# Designing a minibinder for a Mycobacteriaceae HTH iclR-type domain-containing protein

The target is an HTH iclR-type domain-containing protein from Mycobacteriaceae.

Target sequence: MLSVKAFRGGSHPLSHFRHENGMTQAPIDSPVSAAPGSQTLARGLQALQLVAEAKGGLTIQHVADHIGVHRTIAYRLLSTLASYRLVAKAEDGRFRAAAGLAALGASFDNN

Starting binder: SETERKIADIKEWQADTREDIKFFKRLLAKAKKAGDKAGIAEWAGEIAQDRQRLKRFKRRIKSLEAQLQ

All structures and binding effects described here are computed, and none has been measured.

## Around the target's Tyr75

Q: The binder's Glu46, on helix 2, hydrogen-bonds to the target's Tyr75 and lies against it. What does E46I do?

A: The swap is expected to hurt, so the starting design remains the baseline. Ile46 only grazes Tyr75, and the binder's Glu42 and Trp43 lose hold of the target's Arg76. Isoleucine cannot hydrogen-bond through its side chain, which suggests that this spot needs a polar group.

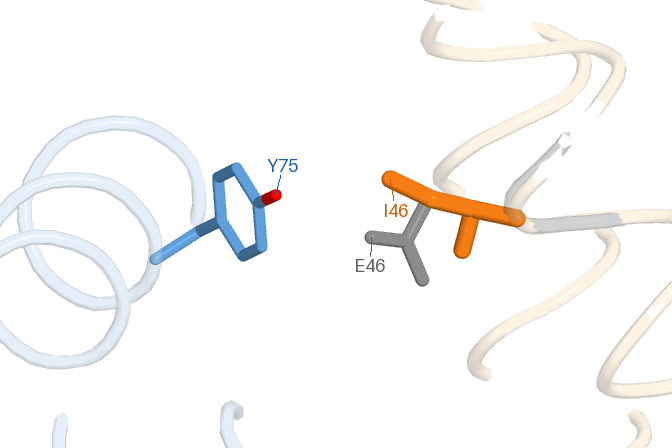
E46I beside the target's Tyr75, with the old binder overlaid on the new pose, the old side chain gray, the new one orange and target residues blue. Here and below, any dashes link polar atoms that lie close in one sampled model; the discussion ignores those that don't recur across predictions.

Q: Trp43, on the binder's helix 2, rests on the target's Tyr75 and Arg76. How does W43F fare?

A: It comes out ahead in the prediction and becomes the baseline. Phe43 keeps only the Tyr75 contact. The binder's Phe24 now reaches the target's Ile60, and Glu42 settles against Tyr75 while Glu46 moves off it. The smaller ring may let its neighbors fit more snugly.

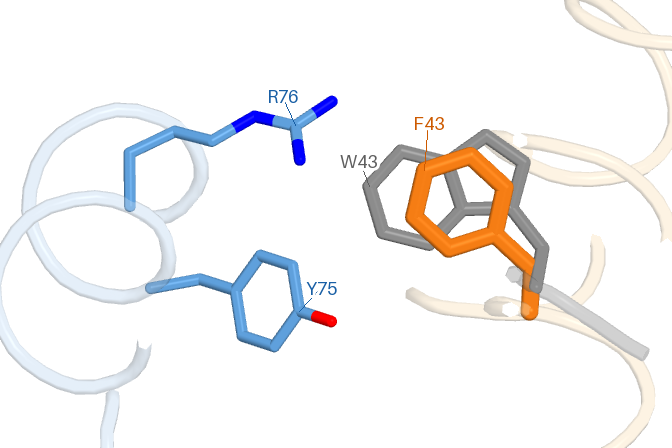
W43F with the target's Tyr75 and Arg76.

Q: On helix 1, the binder's Phe23 nestles against the target's Arg71, Thr72 and Tyr75. What follows from F23H?

A: The swap is expected to hurt badly. His23 touches only Arg71, and the binder's Phe24 loses the target's Ile60. A smaller, more polar ring probably covers this patch poorly.

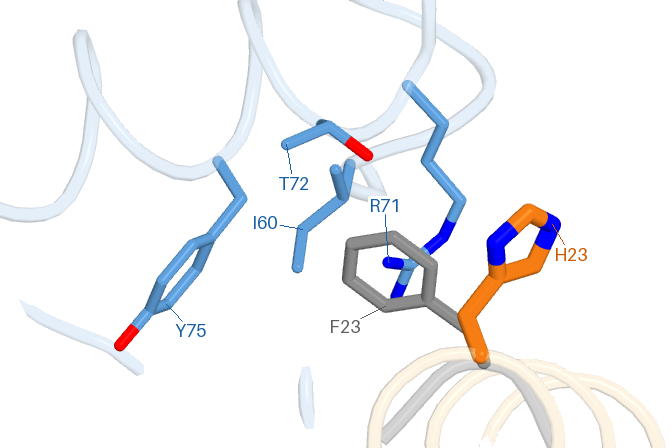
F23H among the target's Ile60, Arg71, Thr72 and Tyr75.

Q: In the present baseline, the binder's Glu46 forms a salt bridge with the target's Lys89. What is the effect of E46G?

A: This variant comes out behind in the prediction. Gly46 makes no lasting contact, and Phe24 slips off the target's Ile60, although the binder's Asp20 picks up Lys89. Both glycine and isoleucine remove the carboxylate, the likely common cost, and glycine may also loosen the helix.

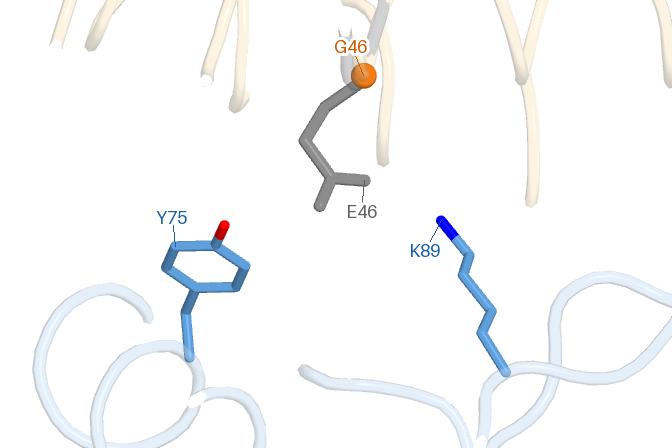
E46G near the target's Tyr75 and Lys89.

Q: What if the binder's Phe23, lying on the target's Arg71, Thr72 and Tyr75, takes a larger ring through F23W?

A: Tryptophan is expected to hurt, though less than histidine. Trp23 keeps the same partners, but Phe24 again parts from the target's Ile60. The extra bulk may disturb the neighboring packing.

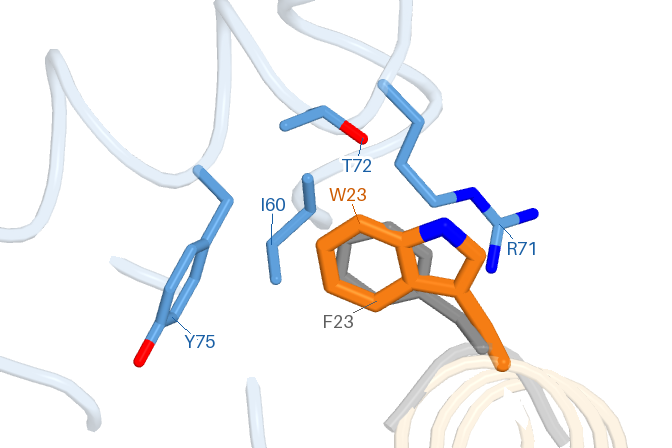
F23W with the target's Ile60, Arg71, Thr72 and Tyr75.

Q: The binder's Glu42, on helix 2, leans on and hydrogen-bonds to the target's Tyr75, and pairs with its Arg76. How does E42Y compare?

A: It comes out far behind in the prediction. The complex cannot be modelled reliably, so its contacts are unknown. Trading an acid for a bulky, neutral ring beside an arginine is a plausible cause.

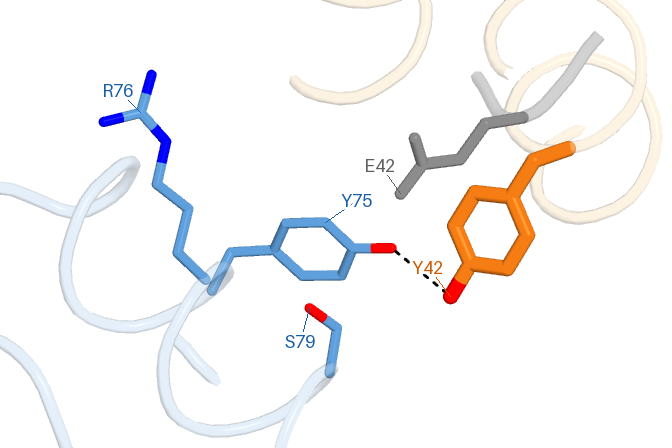
E42Y near the target's Tyr75, Arg76 and Ser79.

## The target's strands and loop, from Lys89 to Arg94

Q: Arg53, on the binder's helix 2, hydrogen-bonds to the backbone of the target's Ala90 and Glu91. It also lies against Gly93 and the similarly charged Lys89. What does R53V do?

A: Valine is expected to hurt greatly. Val53 touches the target's Asp92 and Gly93 but makes no backbone hydrogen bonds. The binder's Gln49 and Arg56 gain packing on Lys89 and Glu91 respectively, while its Glu12 loses Arg94 and its Trp13 loses Asp92. The backbone bonds seem to matter more than relief from charge repulsion.

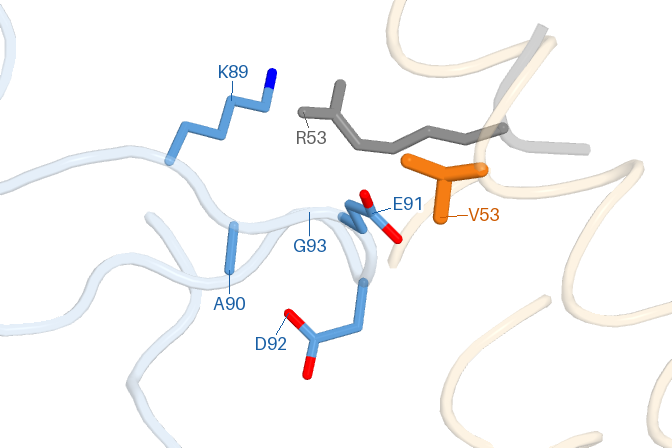
R53V beside the target's Lys89 through Gly93.

Q: R53K keeps the positive charge where the binder's Arg53 meets the backbone of the target's Ala90 and Glu91. What happens?

A: Lysine comes out well behind in the prediction. No trustworthy binding pose emerges, so any explanation is tentative. Charge alone appears insufficient, perhaps because arginine's flat guanidinium group offers hydrogen bonds in a geometry that lysine cannot match.

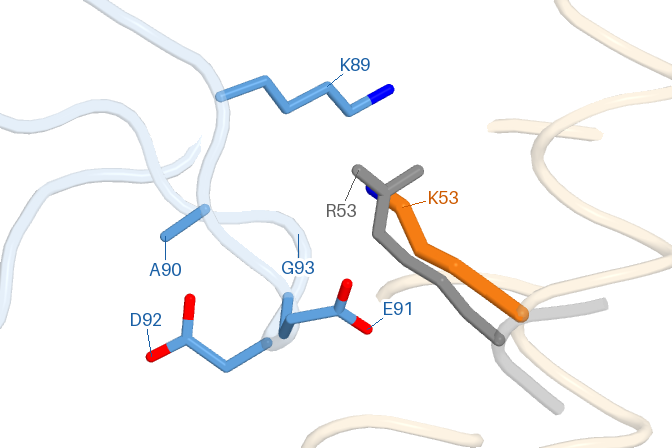
R53K with the target's Lys89 through Gly93.

Q: Histidine can also donate a hydrogen bond. How does R53H do in place of the binder's arginine, which bonds to the target's Ala90 and Glu91?

A: It is expected to hurt severely. His53 touches Glu91 and bonds to its backbone, but loses Lys89, Ala90 and Gly93. It is probably too short to span the site.

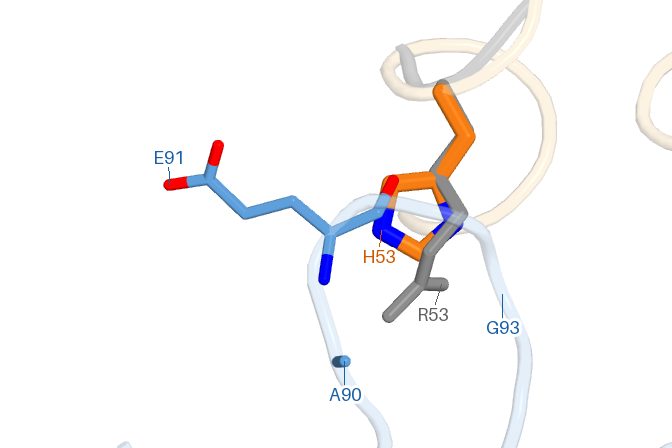
R53H near the target's Ala90, Glu91 and Gly93, with the old binder overlaid on the new pose.

Q: And R53W, which puts a broad ring where the binder's Arg53 lies across the target's Lys89 and Gly93?

A: The prediction leaves this variant far behind, with a pose too uncertain to interpret. Like the other replacements, tryptophan presumably cannot reproduce arginine's combination of reach and hydrogen bonding.

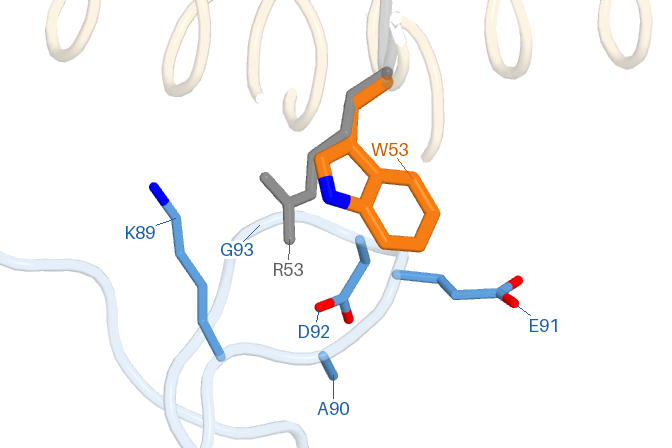
R53W overlaid on the baseline's pose, beside the target's Lys89 through Gly93.

Q: The binder's Trp13, on helix 1, sits against Asp92 in the target's loop. What comes of W13I?

A: The swap is expected to hurt a great deal. Ile13 merely brushes the target's Asp92 and Arg94, and the binder's Glu12 loses its salt bridge to Arg94. The wide indole ring may both cover the loop and hold this end of the helix in place.

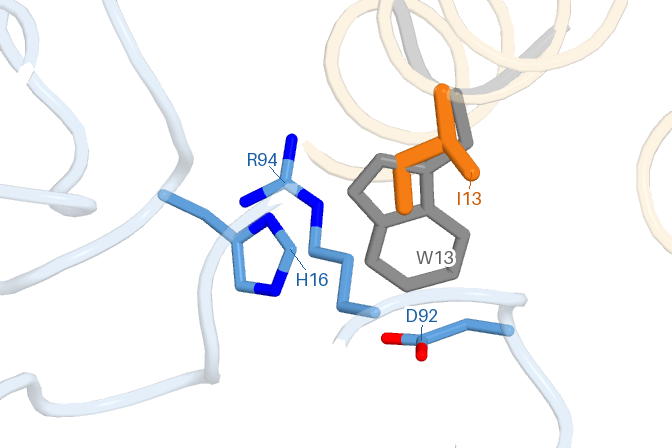
W13I with the target's His16, Asp92 and Arg94.

## The target's helical patch at Arg71 and Thr72

Q: F23Q puts a flexible amide where the binder's Phe23 contacts the target's Arg71, Thr72 and Tyr75. How does it fare?

A: Glutamine comes out far behind in the prediction. Gln23 retains only Arg71, and Phe24 loses the target's Ile60. The binder's Asp20 and Arg53 form new polar contacts with the target's Lys89, but these do not compensate. Together, the swaps at position 23 point to a need for a nonpolar ring of phenylalanine's size.

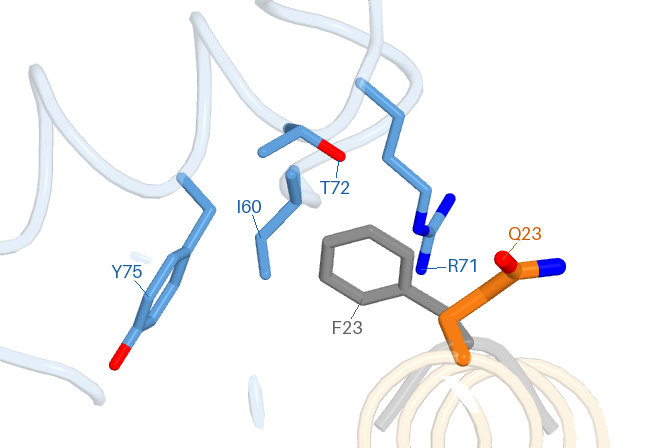
F23Q among the target's Ile60, Arg71, Thr72 and Tyr75.

## The far end of the binder's helix 2

Q: The binder's Ser63 has no persistent contact with the target. What does S63A change?

A: It comes out about level in the prediction, and the baseline stays. Ala63 is also out of contact. Alanine generally suits helices, but no benefit shows here.

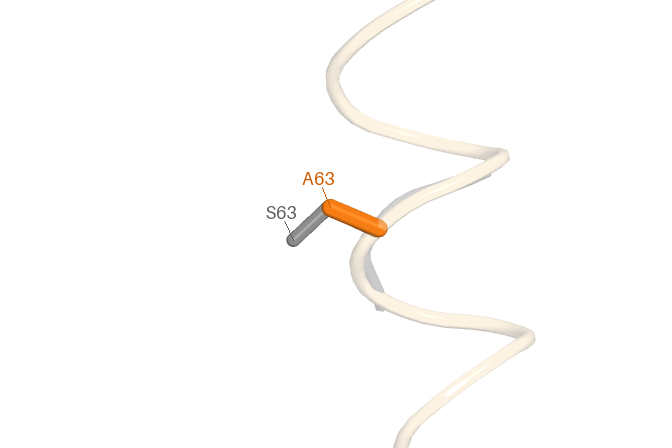
S63A, with no target residue close enough to draw.

Q: The binder's Arg60 also lacks a stable partner on the target. What about R60N?

A: The swap is expected neither to help nor to hurt, and is not kept. Asn60 finds no partner either, so this charge seems unimportant to the interface.

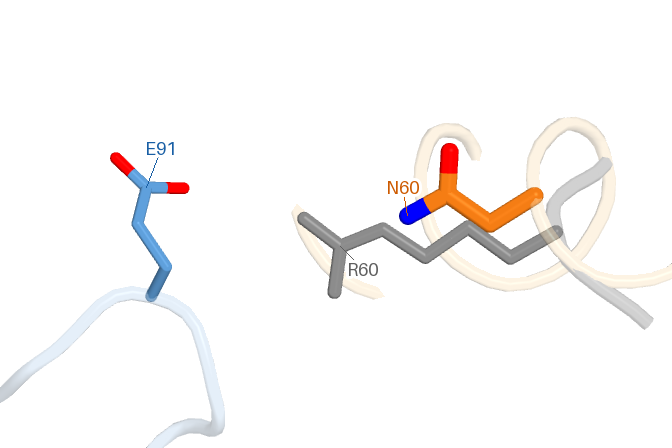
R60N near the target's Glu91.

Q: Nearby, the binder's Phe57 lies against the target's Asp92. What is the result of F57A?

A: Alanine is expected to hurt. Ala57 no longer reaches the target, and the binder's Arg53 loses Gly93. The target's Lys89 gives up the binder's Glu46 and pairs with its Asp20. The ring probably helps seat helix 2 against the loop.

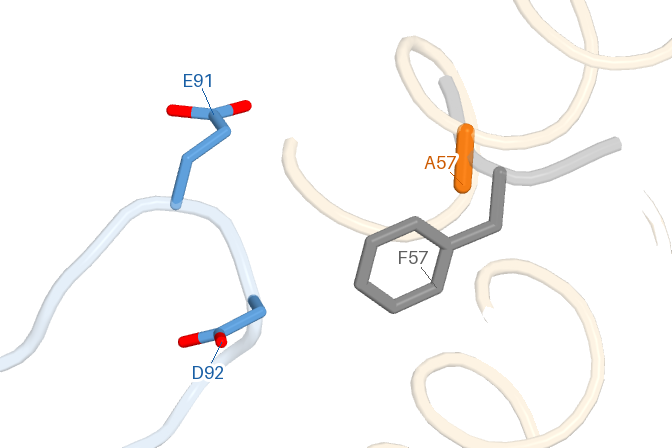
F57A beside the target's Glu91 and Asp92.

## The first half of the binder's helix 1

Q: The binder's Asp16 touches the target's Thr59 and forms a salt bridge with its Arg94. How does D16E, one methylene longer, compare?

A: It comes out ahead in the prediction and is the new baseline. Glu16 has the same partners, so the contacts alone do not explain the gain. Glutamate may reach Arg94 more comfortably, and it generally favors helices more than aspartate does.

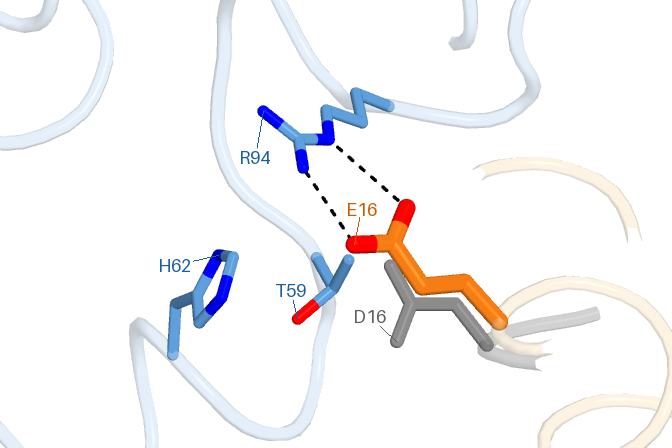
D16E with the target's Thr59, His62 and Arg94.

Q: The binder's Ile10 makes no regular contact with the target. What does I10T do?

A: The prediction puts it roughly even with the baseline, which is retained. Thr10 also stays clear of the target, which probably explains why the added polarity matters little.

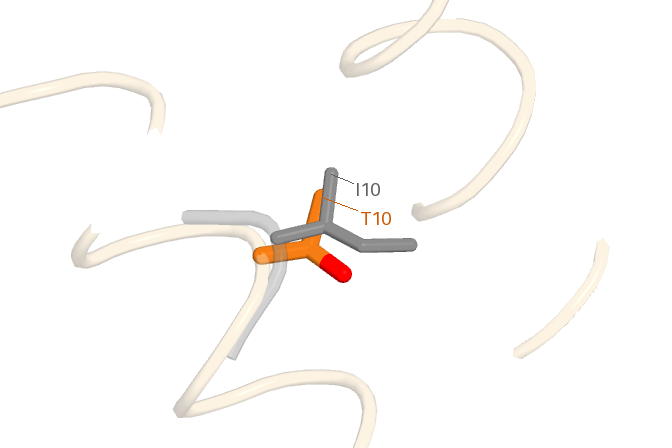
I10T, with no target residue within drawing range.

## The whole interface

The best design carries D16E/W43F. It comes out far ahead of the starting binder in the prediction, and its interface is modelled with confidence.

Final binder: SETERKIADIKEWQAETREDIKFFKRLLAKAKKAGDKAGIAEFAGEIAQDRQRLKRFKRRIKSLEAQLQ

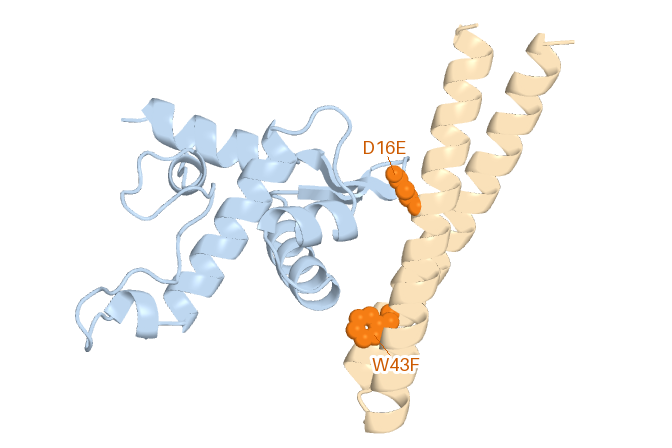
The final complex, with the target pale blue, the binder pale orange and the side chains changed from the start as orange spheres.

## What this target wants from a binder

Around the target's Tyr75, the predictions favor a cluster of phenylalanines at binder positions 23, 24 and 43. In the final model, Phe23 and Phe24 also reach the target's Ile60. Phenylalanine is preferred to tryptophan at both 23 and 43, and polar residues at 23 are especially costly.

At the target's strands and loop, the predictions favor Arg53 for backbone hydrogen bonds to Ala90 and Glu91. Valine, histidine, tryptophan and even lysine are best avoided there. The binder's Trp13 and Phe57 supply rings against the target's Asp92, and smaller aliphatic replacements are expected to weaken binding.

Glutamate is the favored residue at binder position 16, facing Arg94, at 42, bonding to Tyr75, and at 46, facing Lys89. The model also pairs the binder's Glu12 with Arg94, Asp20 with Arg71, Asp50 with Lys89 and Arg56 with Glu91, though those binder positions are untested. Positions 10, 60 and 63 make no stable contact with the target and tolerate the swaps tried, with no predicted gain.